User: Which surface of this bacterial SinR family protein does the nanobody cover?
Target: MSTLLISYDLNKPGQKYDDLYEKIKALGTWWHYLDSTWIVVSSLSPSQAFDRLKPALDDSDRVLVVDISGDSYSGWLPQKAWDWLRKHV
Starting nanobody: QVQLQESGGGLVQAGGSLRLSCTTSGFTSRDYIDSWFRQAPGEEREFVGAIYSKWNYTDYADSVKGRFTISRDNAKNTFYLQMNSLKTEDTAVYYCAKAEDEGSVSAEDIDYYWGQGTQVTVSS

Folding the sequences together gives this model.
């Protein structure tokens, strides 16, 4: 299992977000505390995960998937967001 | 003092429909995760579905997708589970659950306030 960070910029209105959200949630247990950034626990590599998201995207969009398993992190988030990160990263 | 109370449970034939309600009080935040869980005898409590208000999305267990729908009525401080095409395996105690939505995680990682439960029995 890997922990993946997914970050994106989308250039289309509302319906595209619904499709992308469903595909991200299907990757595994998930975390969404920033507007355009999710974290998921998945058995997929970053490239495999991106392939699963691609049908919800088009050429105007920008998406990055990074494996952050076991990496350090810091920031300013609600306590429940940190609780999840301690458990899964 | 927060409270959640389920209503609308009962006996229904397979293929039928039932609507559960969860009436809430004492919650002061702007955004919530409104969820339904169920538990059959001898089983662990199982996620059914949730409505997340912060980014306005829903999530459902695969076993109920297309048959169950969650909705809310904020004026009445109530959210609902509409259950259609009921099967005998849907028999369980159904619990409503609510949490603040400052950001969201998968249902198994959320620390909810819980209702007391309402029995749904689906007969063949």

Expert: It covers a loop rich in aromatic residues, target T29 to D35, and parts of the neighboring helices. The binder's CDR2 meets the loop on the side of target Y21, K25 and W38, while CDR3 meets it on the side of target P78, W84, K87 and H88. Numbering is sequential along each chain, not an antibody scheme. All structures and outcomes here are computed, not measured.

User: What does D109→E do in the binder's CDR3?

Expert: The variant is predicted to bind more tightly and becomes the running best. Like aspartate, glutamate hydrogen-bonds to target T29, W84 and H88 and forms a salt bridge with K87. Its packing against W84 is lost, as is a hydrogen bond from binder E108 to target T29. The extra methylene may let the carboxylate reach the same partners more comfortably.

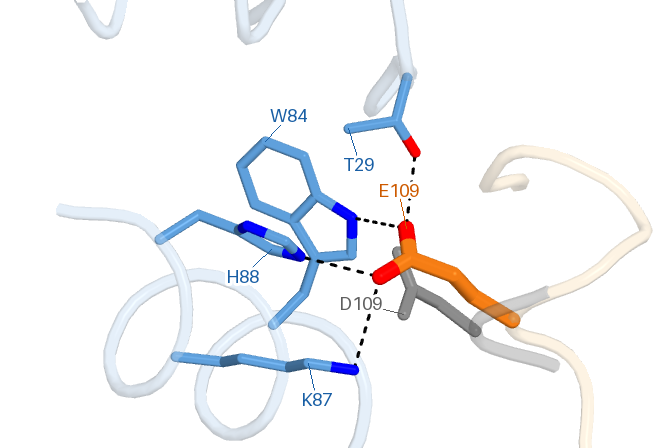
Binder D109→E, with the old side chain gray, the new one orange, and target T29, W84, K87 and H88 blue. Here and below, any dashes link polar atoms that lie close in one sampled model; a bond that most other predictions lack is treated as absent in the text.

User: With E109 carried forward, what about W55→I in CDR2?

Expert: It ranks far lower. Tryptophan lies against target H32, Y33, L34 and D35 and hydrogen-bonds to the H32 backbone. The variant cannot be placed reliably, but isoleucine has neither the broad ring nor its NH donor, which probably explains the drop.

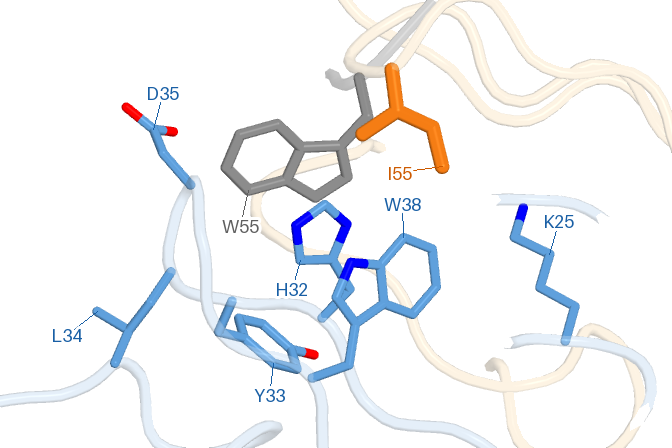
Binder W55→I beside target H32, Y33, L34 and D35.

User: How does S106→L in CDR3 fare?

Expert: Predicted affinity is much lower. Serine nestles against target T29 and W30, hydrogen-bonding to both, and its backbone pairs with that of W30. No dependable bound structure emerges with leucine, which removes the hydroxyl and may crowd that close pairing.

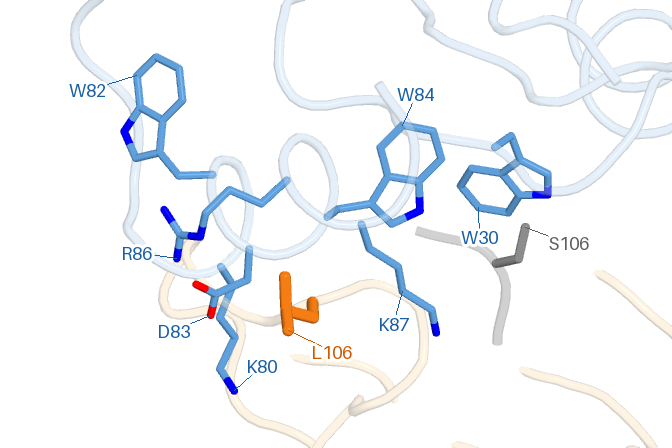
Binder S106→L, overlaid on the earlier design's pose, with target W30, K80, W84 and K87.

User: And S106→M?

Expert: This is expected to be a much weaker binder, and its placement is uncertain. Methionine is unbranched and more flexible than leucine, but flexibility apparently cannot replace a small hydroxyl group beside target T29 and W30.

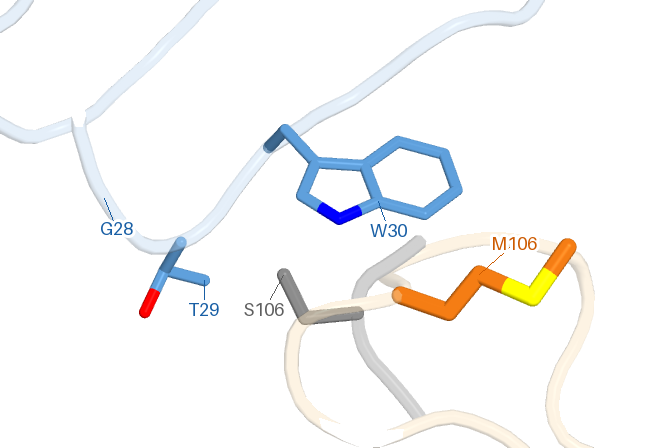
Binder S106→M near target G28, T29 and W30.

User: What does methionine do in CDR2, as W55→M?

Expert: The variant is predicted to bind far more weakly. Its new contacts are unclear. Methionine is hydrophobic and adaptable, but probably cannot reproduce the flat face that tryptophan spreads across target H32 to D35.

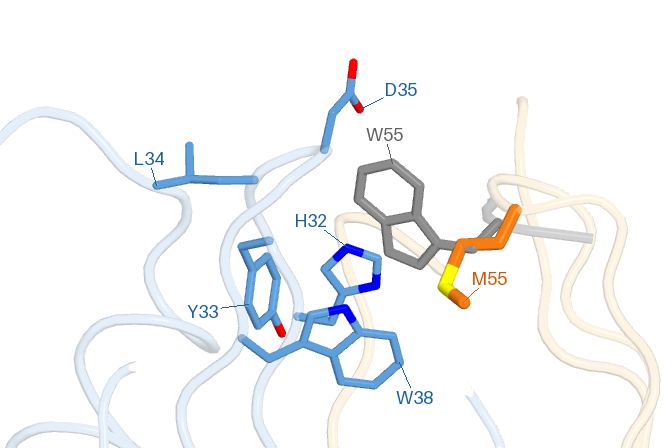
Binder W55→M with target H32 to D35 and W38.

User: What about a charged residue, S106→E?

Expert: It ranks far below the running best. Serine's hydrogen bonds to target T29 and W30 give way to an arrangement too uncertain to interpret. Glutamate is polar, but like leucine and methionine it is larger and lacks a hydroxyl, so size or hydrogen-bond donation may be what matters.

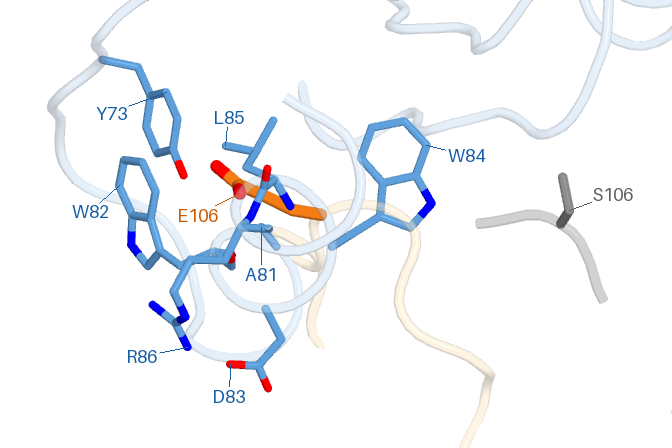
Binder S106→E, superimposed on the earlier design's pose, with target Y73 and A81 to R86.

User: How does S104→F in CDR3 compare?

Expert: Predicted affinity is lower. Serine rests against target W30 and makes a backbone-to-backbone hydrogen bond with H32. Phenylalanine could in principle keep that bond, but its ring may not fit so near the loop. The modelled complex is too doubtful to confirm this.

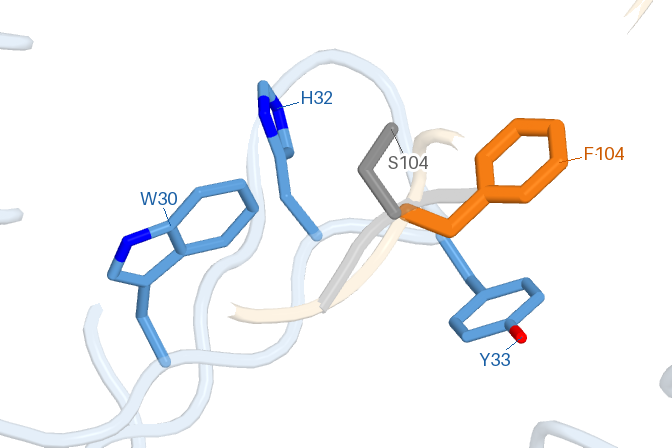
Binder S104→F beside target W30, H32 and Y33.

User: What happens with D59→Y in CDR2?

Expert: The variant is expected to be a far weaker binder. Aspartate sits near target E22, so removing a like charge might seem helpful, yet the tyrosine variant has no clear binding position. The contacts do not explain the loss.

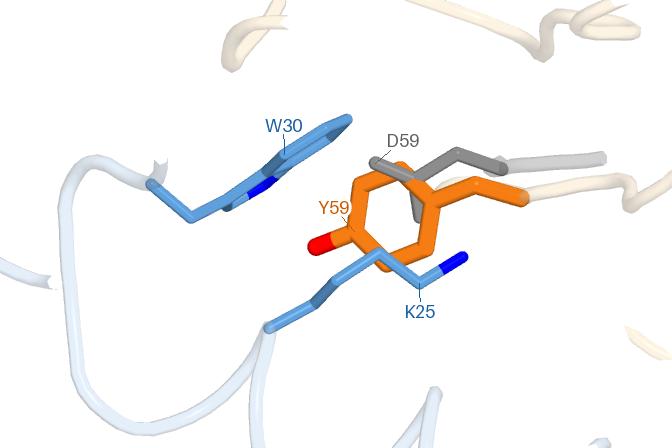
Binder D59→Y near target K25 and W30.

User: And D111→L in CDR3?

Expert: It ranks much lower. Aspartate only grazes target K80, and leucine's contacts cannot be assigned with confidence. Losing a negative charge near that lysine may matter, as may a change in CDR3's shape, though so slight a contact says little.

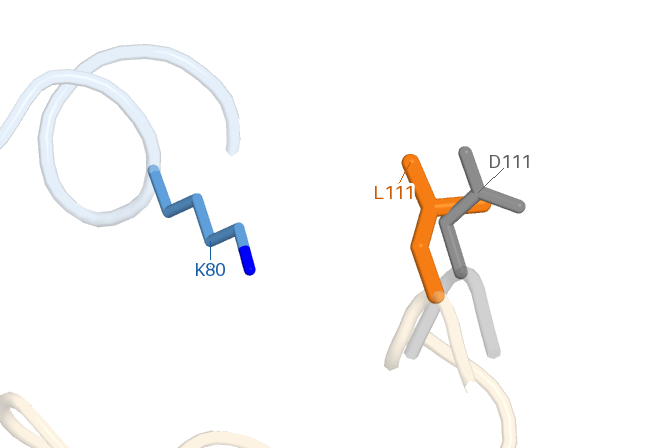
Binder D111→L with target K80.

User: What is the effect of E102→M, also in CDR3?

Expert: The variant is predicted to bind much more weakly. Glutamate leans on target P78. Methionine could plausibly do the same, yet no trustworthy complex results. Packing alone does not account for this, so the carboxylate may have a role.

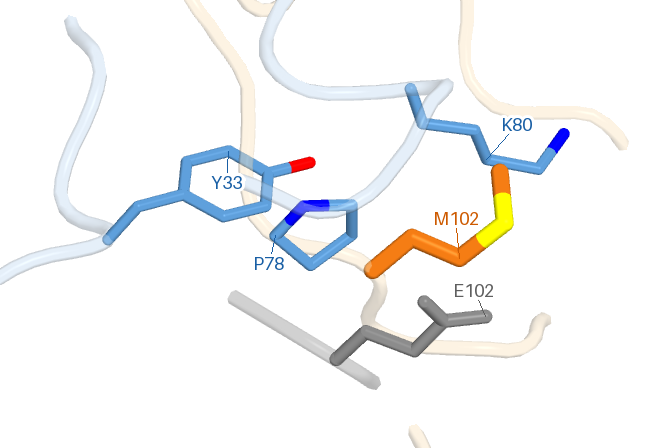
Binder E102→M, laid over the earlier design's pose, with target Y33, P78 and K80.

User: How about E109→W?

Expert: Predicted affinity is far lower. Glutamate links target T29, W84, H88 and K87 through hydrogen bonds and a salt bridge. The variant's geometry is unresolved, but a bulky, neutral ring is unlikely to sustain a network built around a carboxylate.

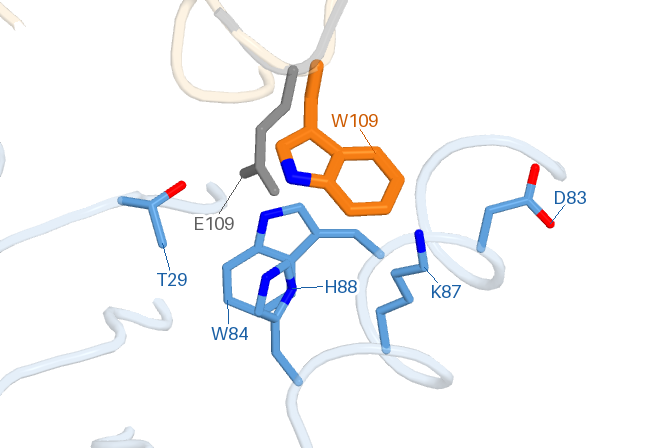
Binder E109→W among target T29, W84, K87 and H88.

User: What does W55→L give?

Expert: It ranks far lower, with no convincing fit to the target. Leucine, isoleucine and methionine together suggest that hydrophobicity is not enough along target H32 to D35. They do not separate the value of tryptophan's ring from that of its hydrogen bond.

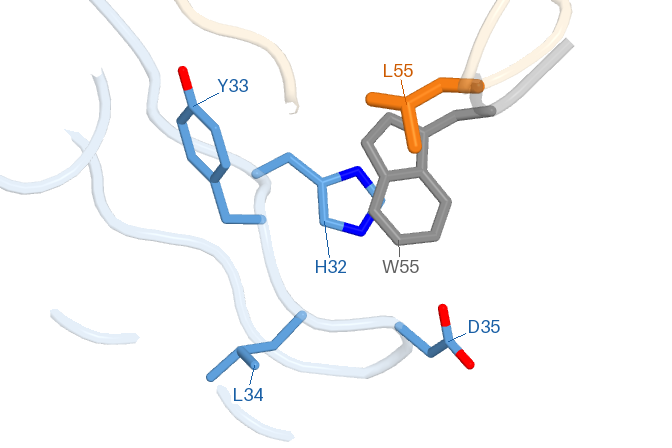
Binder W55→L alongside target H32, Y33, L34 and D35.

User: And D59→W?

Expert: This variant is expected to be a much weaker binder. Like tyrosine, tryptophan removes the like charge near target E22 and leaves the docking in doubt. Both are large aromatics, so bulk may be the problem, although a need for aspartate itself remains possible.

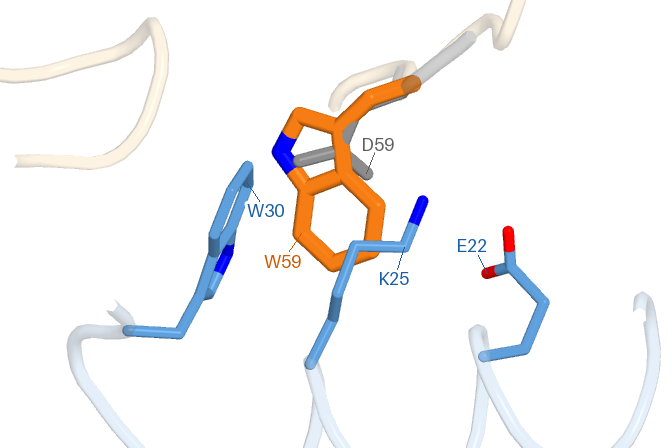
Binder D59→W, placed on the earlier design's pose, with target E22, K25 and W30.

User: What about V105→M in CDR3?

Expert: It is predicted to bind far more tightly, and M105 joins E109 in the running best. Just before the edit, valine contacts target W31 and W84. Methionine keeps W84, gives up W31 and reaches Y33 and K80. Its longer, flexible side chain probably fits better between the aromatic rings and the hydrocarbon part of the lysine.

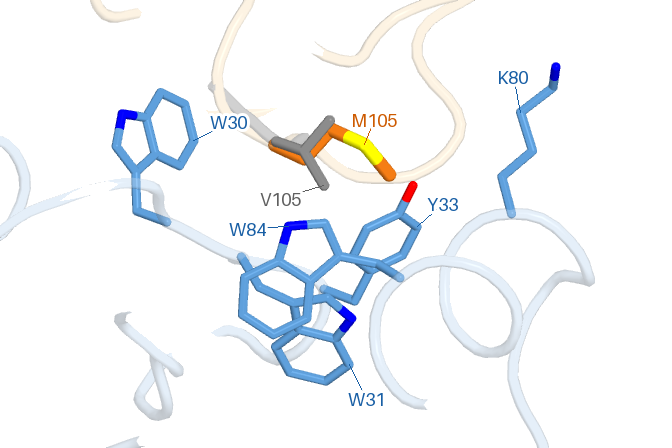
Binder V105→M amid target W31, Y33, K80 and W84.

User: On that background, how does Y57→P in CDR2 fare?

Expert: It ranks much lower. Tyrosine sits against target Y21, W30 and W38 and hydrogen-bonds to H32, whereas proline makes no lasting contact. Binder W55 also trades its hydrogen bond to the target H32 backbone for one to D35, and binder D101 gains one to target Y33. These apparently cannot offset the missing ring, and proline may also distort the backbone.

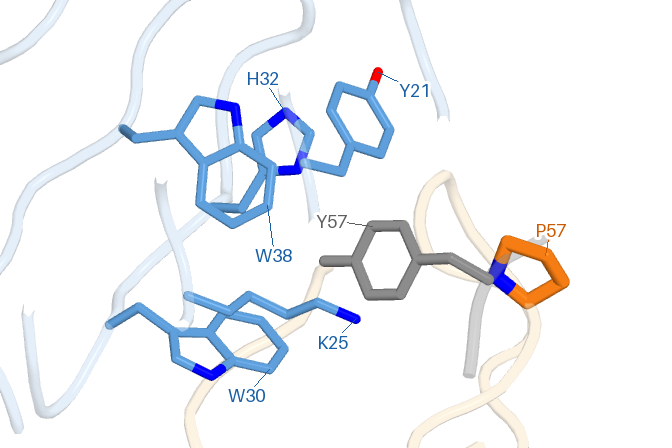
Binder Y57→P with target Y21, W30, H32 and W38.

User: What does D34→E in the binder's CDR1 do?

Expert: Predicted affinity is higher, and the edit is kept. Neither residue touches the target consistently, so contacts do not explain the gain. An indirect effect on the binder's loops is possible.

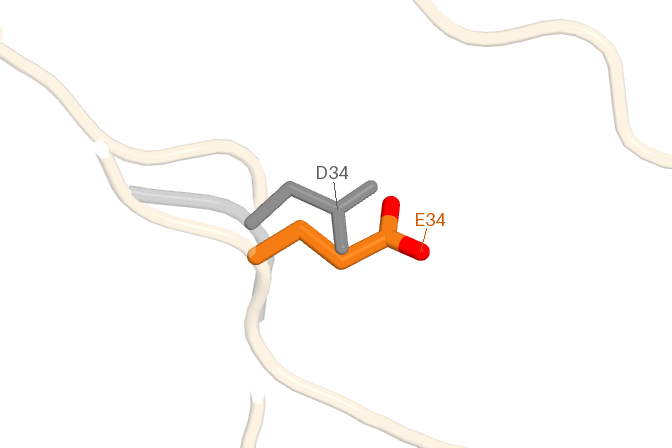
Binder D34→E, with no target residue close enough to draw.

User: Which design ranks highest overall?

Expert: The one combining D109→E, V105→M and D34→E. It ranks far above the start, and its interface is predicted with moderate confidence.
Final nanobody: QVQLQESGGGLVQAGGSLRLSCTTSGFTSRDYIESWFRQAPGEEREFVGAIYSKWNYTDYADSVKGRFTISRDNAKNTFYLQMNSLKTEDTAVYYCAKAEDEGSMSAEEIDYYWGQGTQVTVSS

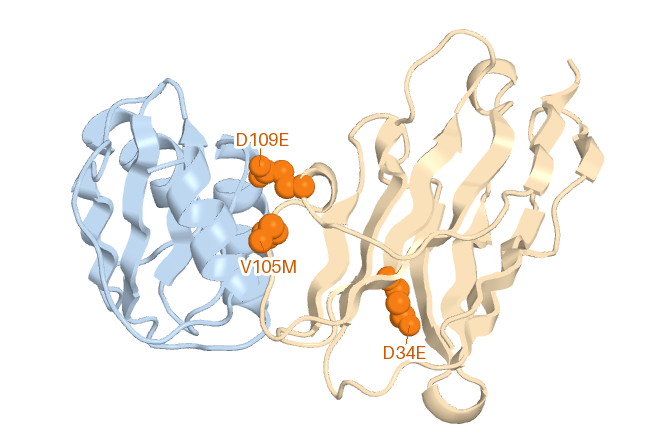
The final complex, with the target pale blue, the binder pale orange, and side chains that differ from the start as orange spheres.

User: What does this target want from a binder?

Expert: The predictions favor large aromatics in CDR2: binder W55 along target H32 to D35, and binder Y57 against target Y21, W30, H32 and W38. In CDR3 they favor small serines at 104 and 106, where the two backbones pair, with a flexible, hydrophobic methionine between them reaching target Y33, K80 and W84.

Around that core, they favor acidic side chains. Binder E109 engages target T29, W84, K87 and H88, binder E102 rests on target P78, and binder D111 forms a salt bridge with target K80 in the final model. Glutamate is also preferred to aspartate at binder position 34, for unclear reasons.

The binder edits to avoid, on these predictions, are aliphatic replacements for W55, proline at 57, bulk at 104 or 106, large aromatics at 59, and hydrophobic replacements for the acids at 102, 109 and 111.